User: The target is a CobW C-terminal domain-containing protein.

Target sequence: MVRRDGVALANWLQAFARPVADRHAQVSSFSLTLSSPLGRAAFLAGVSRIQERFGQGLLRMKGLVCFEGEALPCEVHGVHGELYPLRTLSQWAGDDRASHLVYILRGLDAAMVRAAVCEALGQLPA

Starting minibinder: LPIGKLSPKQLEVAAAIAAELMARQGADEPGPDEALLDEIIDEYLKKYKGMTKKQARDFMEWMW

Backbone model:
Amino acid sequence: MVRRDGVALANWLQAFARPVADRHAQVSSFSLTLSSPLGRAAFLAGVSRIQERFGQGLLRMKGLVCFEGEALPCEVHGVHGELYPLRTLSQWAGDDRASHLVYILRGLDAAMVRAAVCEALGQLPA
Amino acid sequence: LPIGKLSPKQLEVAAAIAAELMARQGADEPGPDEALLDEIIDEYLKKYKGMTKKQARDFMEWMW
Repeated sequence: MVRRDGVALANWLQAFARPVADRHAQVSSFSLTLSSPLGRAAFLAGVSRIQERFGQGLLRMKGLVCFEGEALPCEVHGVHGELYPLRTLSQWAGDDRASHLVYILRGLDAAMVRAAVCEALGQLPA
Repeated sequence: LPIGKLSPKQLEVAAAIAAELMARQGADEPGPDEALLDEIIDEYLKKYKGMTKKQARDFMEWMW
């Protein structure tokens, strides 16, 4: 075997360490507005890649998404890198048909994550 | 839902409030600490006048 097994002693040090929430563990946010309808399958695949890539640092993701060929918006919801089943809503709230996503992050660079989300959704960064 | 009524700038501010609340309170609590949320909302809306306290509070309940 050629791989060095780095036993992550950090794993069990974490078990000792941190009952006190580190309020300076950098929590940040961004929002994203996408004017064009999204492909449903591509959206789910892209968001899943983002959740897998960034894991527990994605404290929350919430959104209202307009999918191609669908008349009603879907609510999307993610917590700690897990995406919940989409929920189709019964109506739009107003005249705006854009998709809106909000991300709350811990220990991640918001600009980097925003760019990665745009890329995964087939949207160029503004 | 409130998200469909908020402008992109309002969403940015509301998301920043949510991030600060989670940083101070902890993200794993079952809901927002109402007193802390009101304090943070008041701090942000002193500087940003484009959103009401009700809009910010409604967003937080949806976000959580």

All structures and binding effects here are computed predictions, not measurements.

The first round makes binder mutations A18W and A27W. A18 grazes target I104, while A27 touches target L59 and hydrogen-bonds through its backbone to R60. What happens?

Reply: Computed binding goes down. W18 meets target I104, and W27 reaches V27, L59 and R106, but the R60 bond disappears, as does binder A16's backbone bond to target S29. The large rings may unseat the first helix.

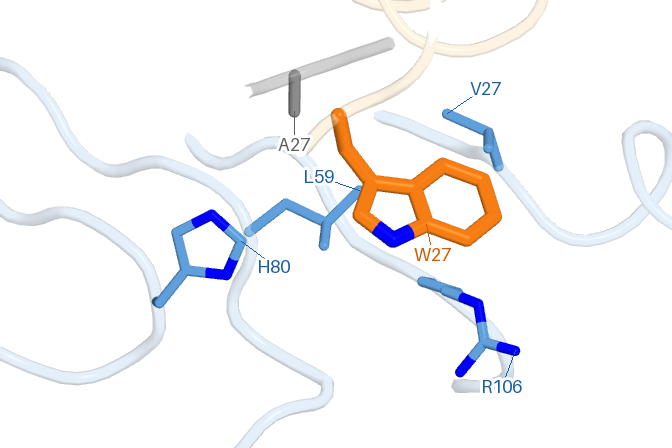
A27W near target V27, L59 and R106, with the old side chain gray, the new one orange and target residues blue. Here and below, any dashes link polar atoms that lie close in one sampled model; the text counts only contacts that most of the models share.

User: Back on the starting design, what about G4D, A19V and A27L? G4 brushes target L64 and D96, and A19 sits against target V27, S28 and I104.

Reply: Computed binding goes down sharply, and no reliable placement emerges. Valine might crowd the target's strands, or aspartate might repel target D96, but neither effect is isolated.

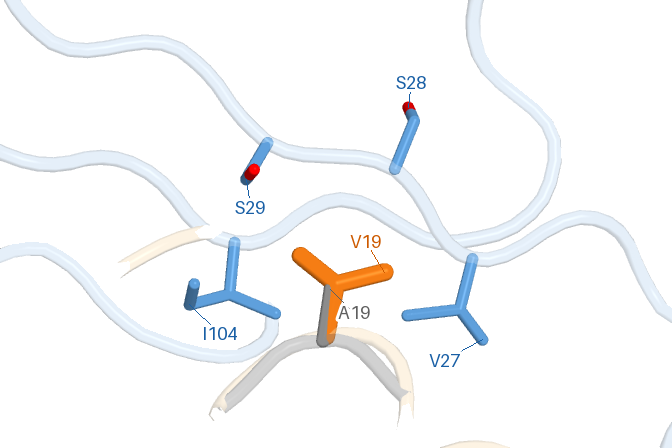
A19V overlaid on the earlier pose, beside target V27, S28, S29 and I104.

User: And I3L with W62N? I3 touches target G63, L64 and H100. W62 lies against target K62, G63 and E75, hydrogen-bonding to E75 and, through the backbone, K62.

Reply: The modelled interface deteriorates. The binder shifts, L3 meets target K62 and G63, and N62 finds no lasting partner. Asparagine probably cannot replace tryptophan's broad surface.

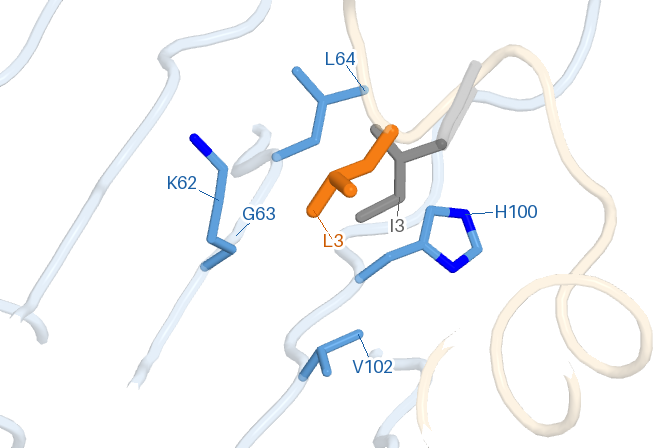
I3L among target K62, G63, L64 and H100.

User: Suppose A19V comes with F59L, where F59 rests on target V102?

Reply: Computed binding goes down steeply. V19 adds target S29, but L59 loses its hold, the binder moves and A16's bond to S29 breaks. Leucine may be too short, and valine too bulky.

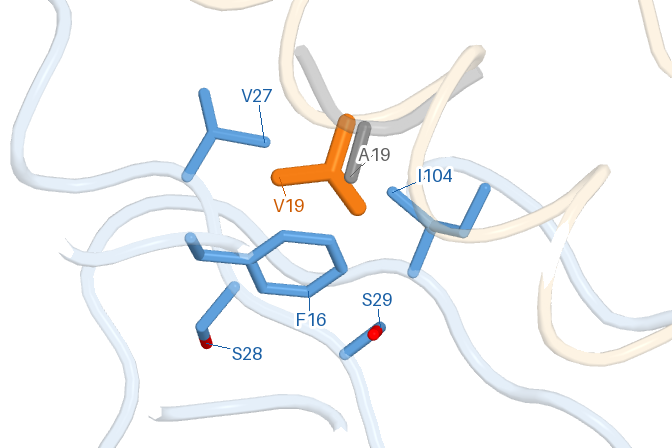
A19V facing target V27, S28, S29 and I104.

User: How do E12Y and A27P fare? E12 only skims target S31.

Reply: They make the modelled interface deteriorate. Y12 reaches target L9 and L13, and P27 keeps alanine's contacts, so the contacts leave the decline unexplained.

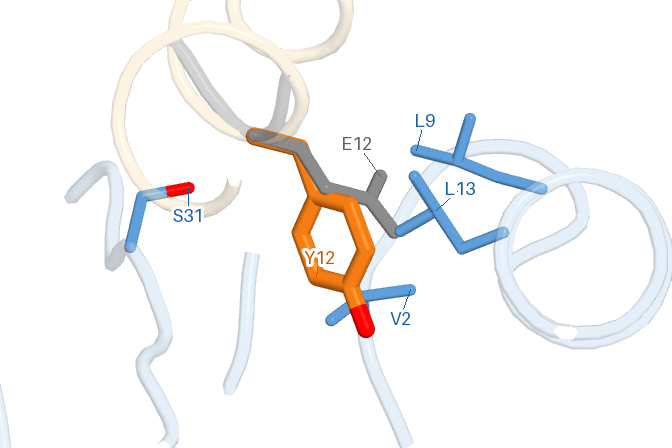
E12Y with target L9, L13 and S31.

User: What about I3M and A27G, at the residues touching target L64 and L59, respectively?

Reply: Down goes computed binding. M3 trades target G63 for V102, while G27 keeps the R60 bond but loses L59. Glycine may also loosen the loop.

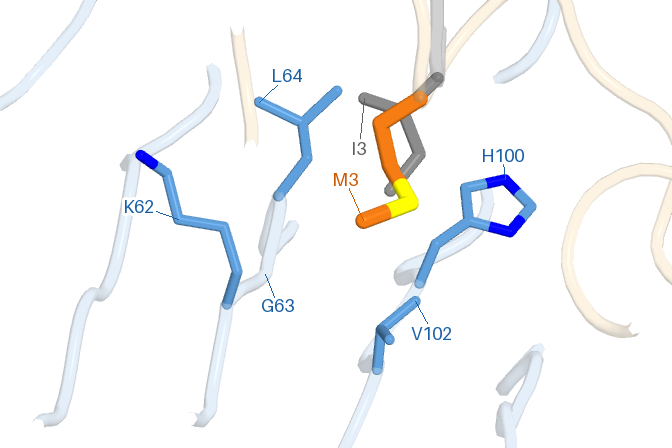
I3M near target G63, L64, H100 and V102.

User: Next come L11M, E12M and A19F. L11 touches target H100, E12 is near target S31, and A19 faces the target's strands.

Reply: The modelled interface deteriorates severely, leaving no trustworthy pose. Every enlargement of A19 so far accompanies a large drop, suggesting a tight space, though other mutations always come along.

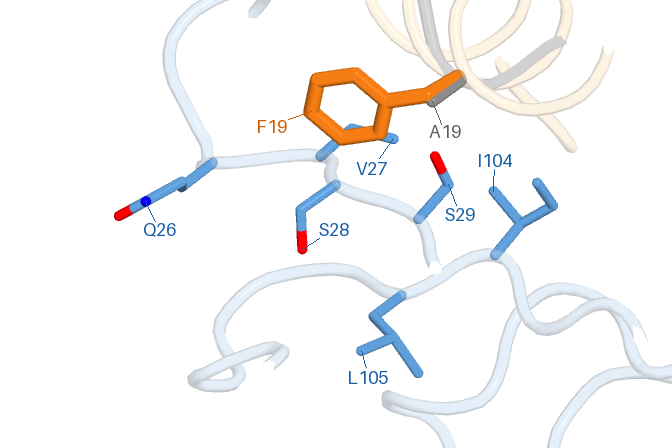
A19F overlaid on the earlier pose, by target V27, S28, S29 and I104.

User: And F59W with M63Y? F59 contacts target V102, and M63 lies across target R60, K62, V102 and I104.

Reply: Computed binding holds about level. Both rings keep those contacts, and Y63 hydrogen-bonds to the target backbone at R60 and V102, while A16's bond to S29 is lost. This patch seems to tolerate aromatics.

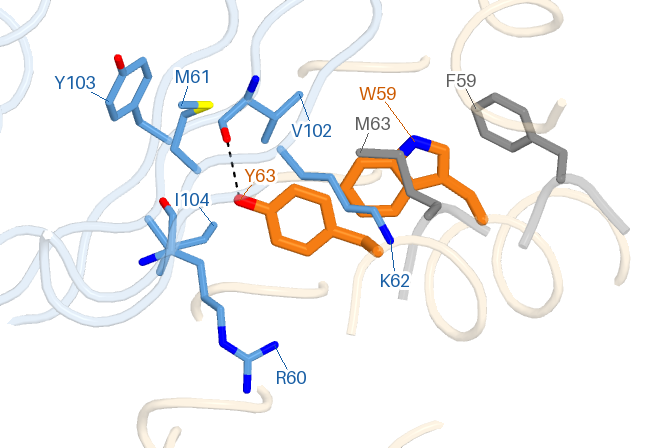
M63Y and F59W around target R60, K62, V102 and I104.

User: What do A23T and A27S do? A23 leans on target V27, and A27 on target L59.

Reply: Computed binding goes down. S27 adds a hydrogen bond to target R106, but T23 scarcely reaches V27, and binder A19 leaves target I104. Lost nonpolar contact may outweigh the new bond.

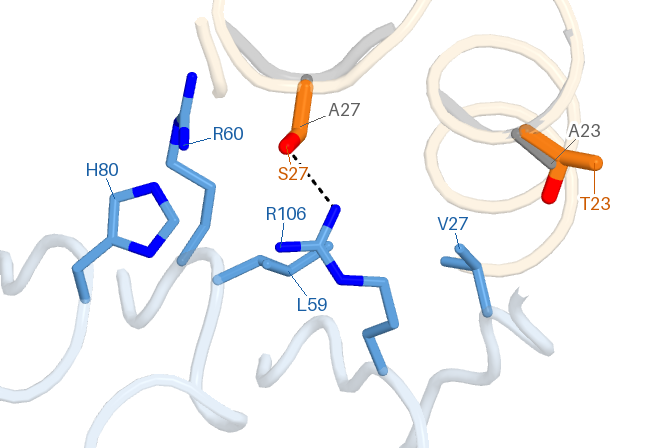
A27S and A23T near target V27, L59, R60 and R106.

User: How about I3N with W62E, replacing the residues against target G63, including E75's hydrogen-bond partner?

Reply: The modelled interface deteriorates, and the pose shifts. N3 retains only target L64. E62 gains a backbone bond to target H77 but sits near the like-charged E75, so repulsion and lost nonpolar surface are plausible causes.

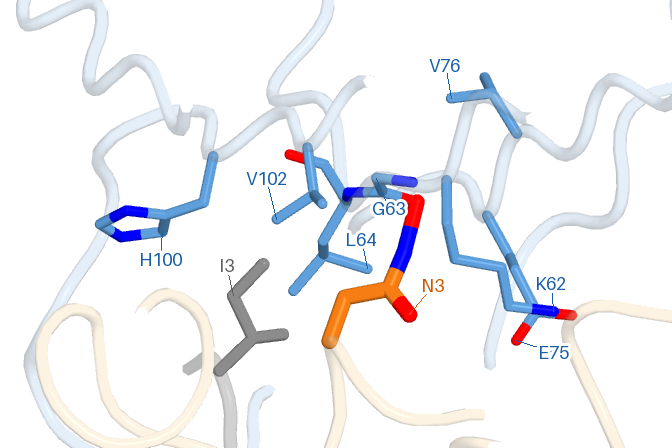
I3N beside target G63, L64 and H100.

User: And P8L with A18M? P8 lightly touches target S31 and T33, as A18 does target I104.

Reply: This pair sends computed binding down. M18 settles against I104 and L8 merely brushes S31, while binder L11, A16 and A19 lose contacts with target H100, S29 and I104. Added bulk may displace the helix.

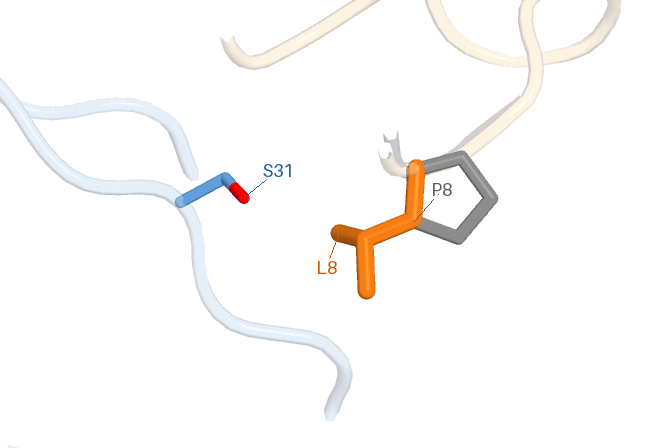
P8L next to target S31.

User: What of K5Y and M22F? K5 touches target A93, and M22 touches target R60 and I104.

Reply: The modelled interface is about as good as before. Both rings keep those partners, seemingly adding little, and the pose shifts.

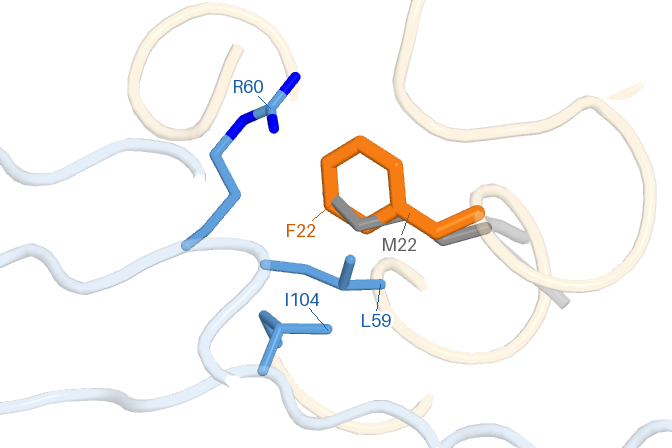
M22F with target L59, R60 and I104.

User: What happens with M63F and W64L? M63 spans target R60, K62, V102 and I104, while W64 grazes R60.

Reply: Computed binding goes up, making this the best design so far. F63 keeps all four partners, and both new residues form backbone hydrogen bonds to R60, which loses its bond to binder A27. Phenylalanine may fit this largely nonpolar patch well, but Y63's round was neutral, and L64 could contribute too.

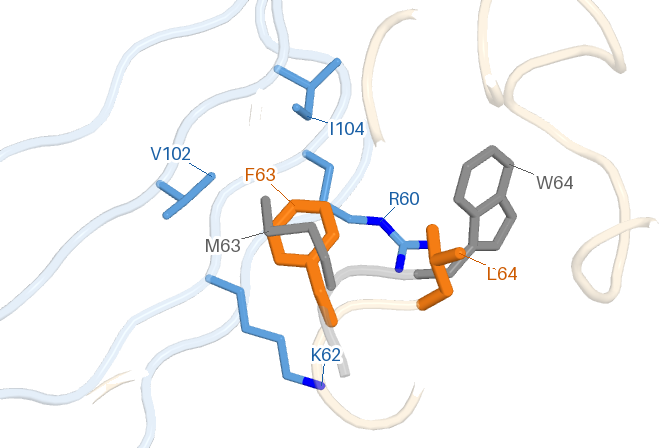
M63F and W64L by target R60, K62, V102 and I104.

User: Building on that, what about L1M and K47E? L1 touches target L89, and K47 lies against target W12 and F16.

Reply: Computed binding hardly moves, so neither is kept. M1 adds target L64 and E75, and E47 retains both aromatic partners, suggesting that charge matters little there.

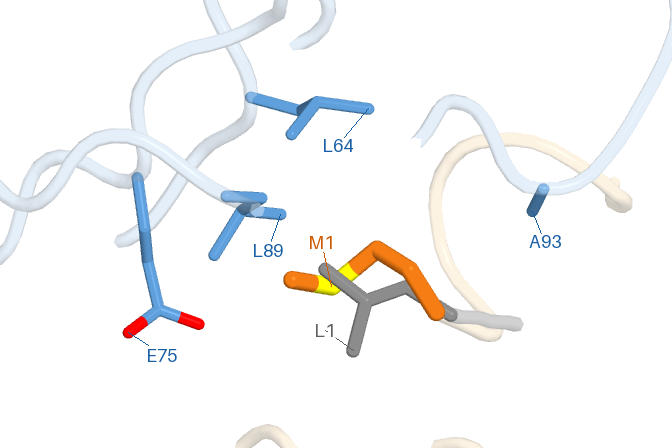
L1M among target L64, E75 and L89.

User: And I3V, A27E and K47Q? In the best design so far, I3 touches target G63, L64 and H100, A27 touches L59, and K47 touches W12 and F16.

Reply: The modelled interface improves, and all three carry forward. V3 keeps target L64 and H100, and Q47 keeps W12. E27 still touches L59 and forms a salt bridge with target R106. That charge pairing, unavailable to earlier replacements, is a plausible but unisolated cause.

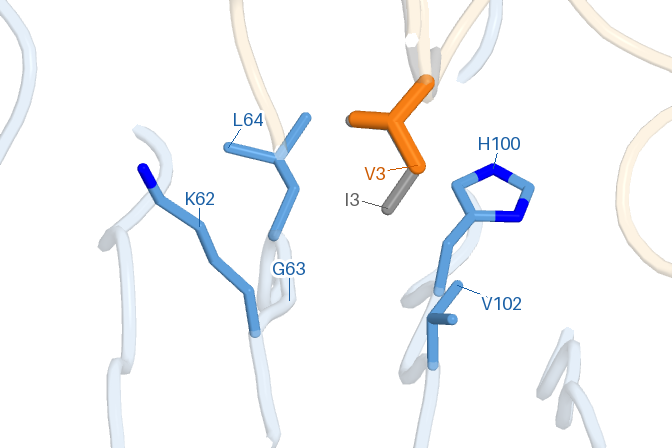
I3V near target G63, L64 and H100.

User: What about adding E43R and M60I? E43 just brushes target F16, and M60 has no consistent target contact.

Reply: Up goes computed binding, and both are kept. R43 lies against F16, where its long, positive side chain may suit the aromatic ring. I60 still has no steady partner, so any contribution is probably indirect.

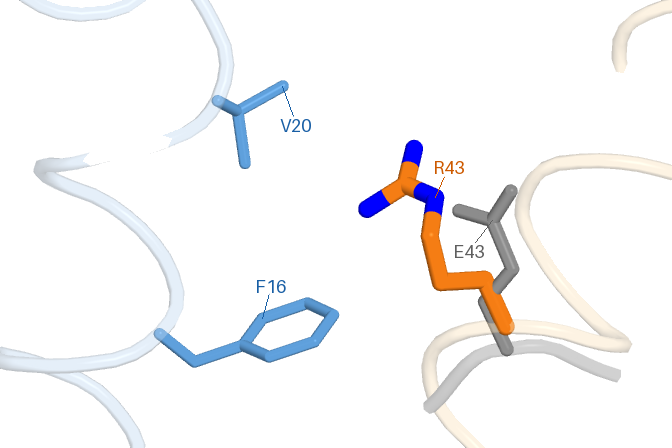
E43R beside target F16 and V20.

User: Which design is best overall, and what does this target want?

Reply: The best carries I3V, A27E, E43R, K47Q, M60I, M63F and W64L. Its computed binding is far above the start's, with a confidently modelled interface.

Final sequence: LPVGKLSPKQLEVAAAIAAELMARQGEDEPGPDEALLDEIIDRYLKQYKGMTKKQARDFIEWFL

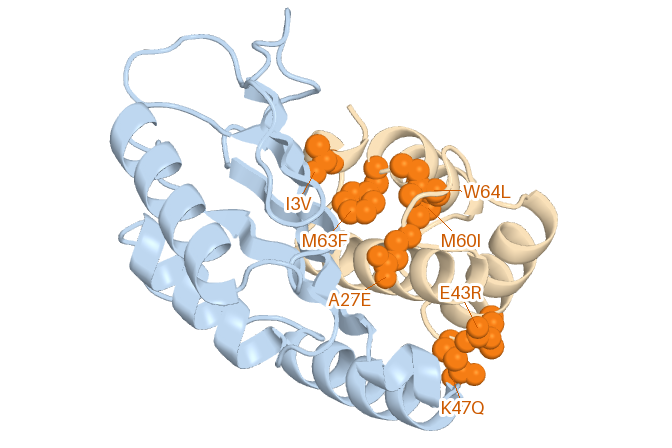
The final complex, with the target pale blue, the binder pale orange and changed side chains as orange spheres.

The predictions favor binder aromatics F59, W62 and F63 over the target strands bearing R60, K62, V102 and I104, with W62 hydrogen-bonding to target E75. They favor small residues on the first helix: A16 bonding through its backbone to target S29, A19 against I104 and A23 against V27. Nonpolar binder V3 and L11 cover target H100, and acidic E27 pairs with target R106. Binder R43, Y44, Q47 and Y48 offer long or aromatic side chains to the target helix bearing W12, L13 and F16.

Since every round combines mutations, the warnings are tentative: avoid enlarging binder positions 18 and 19, shrinking the aromatics at 59 and 62, or placing a negative charge beside target E75.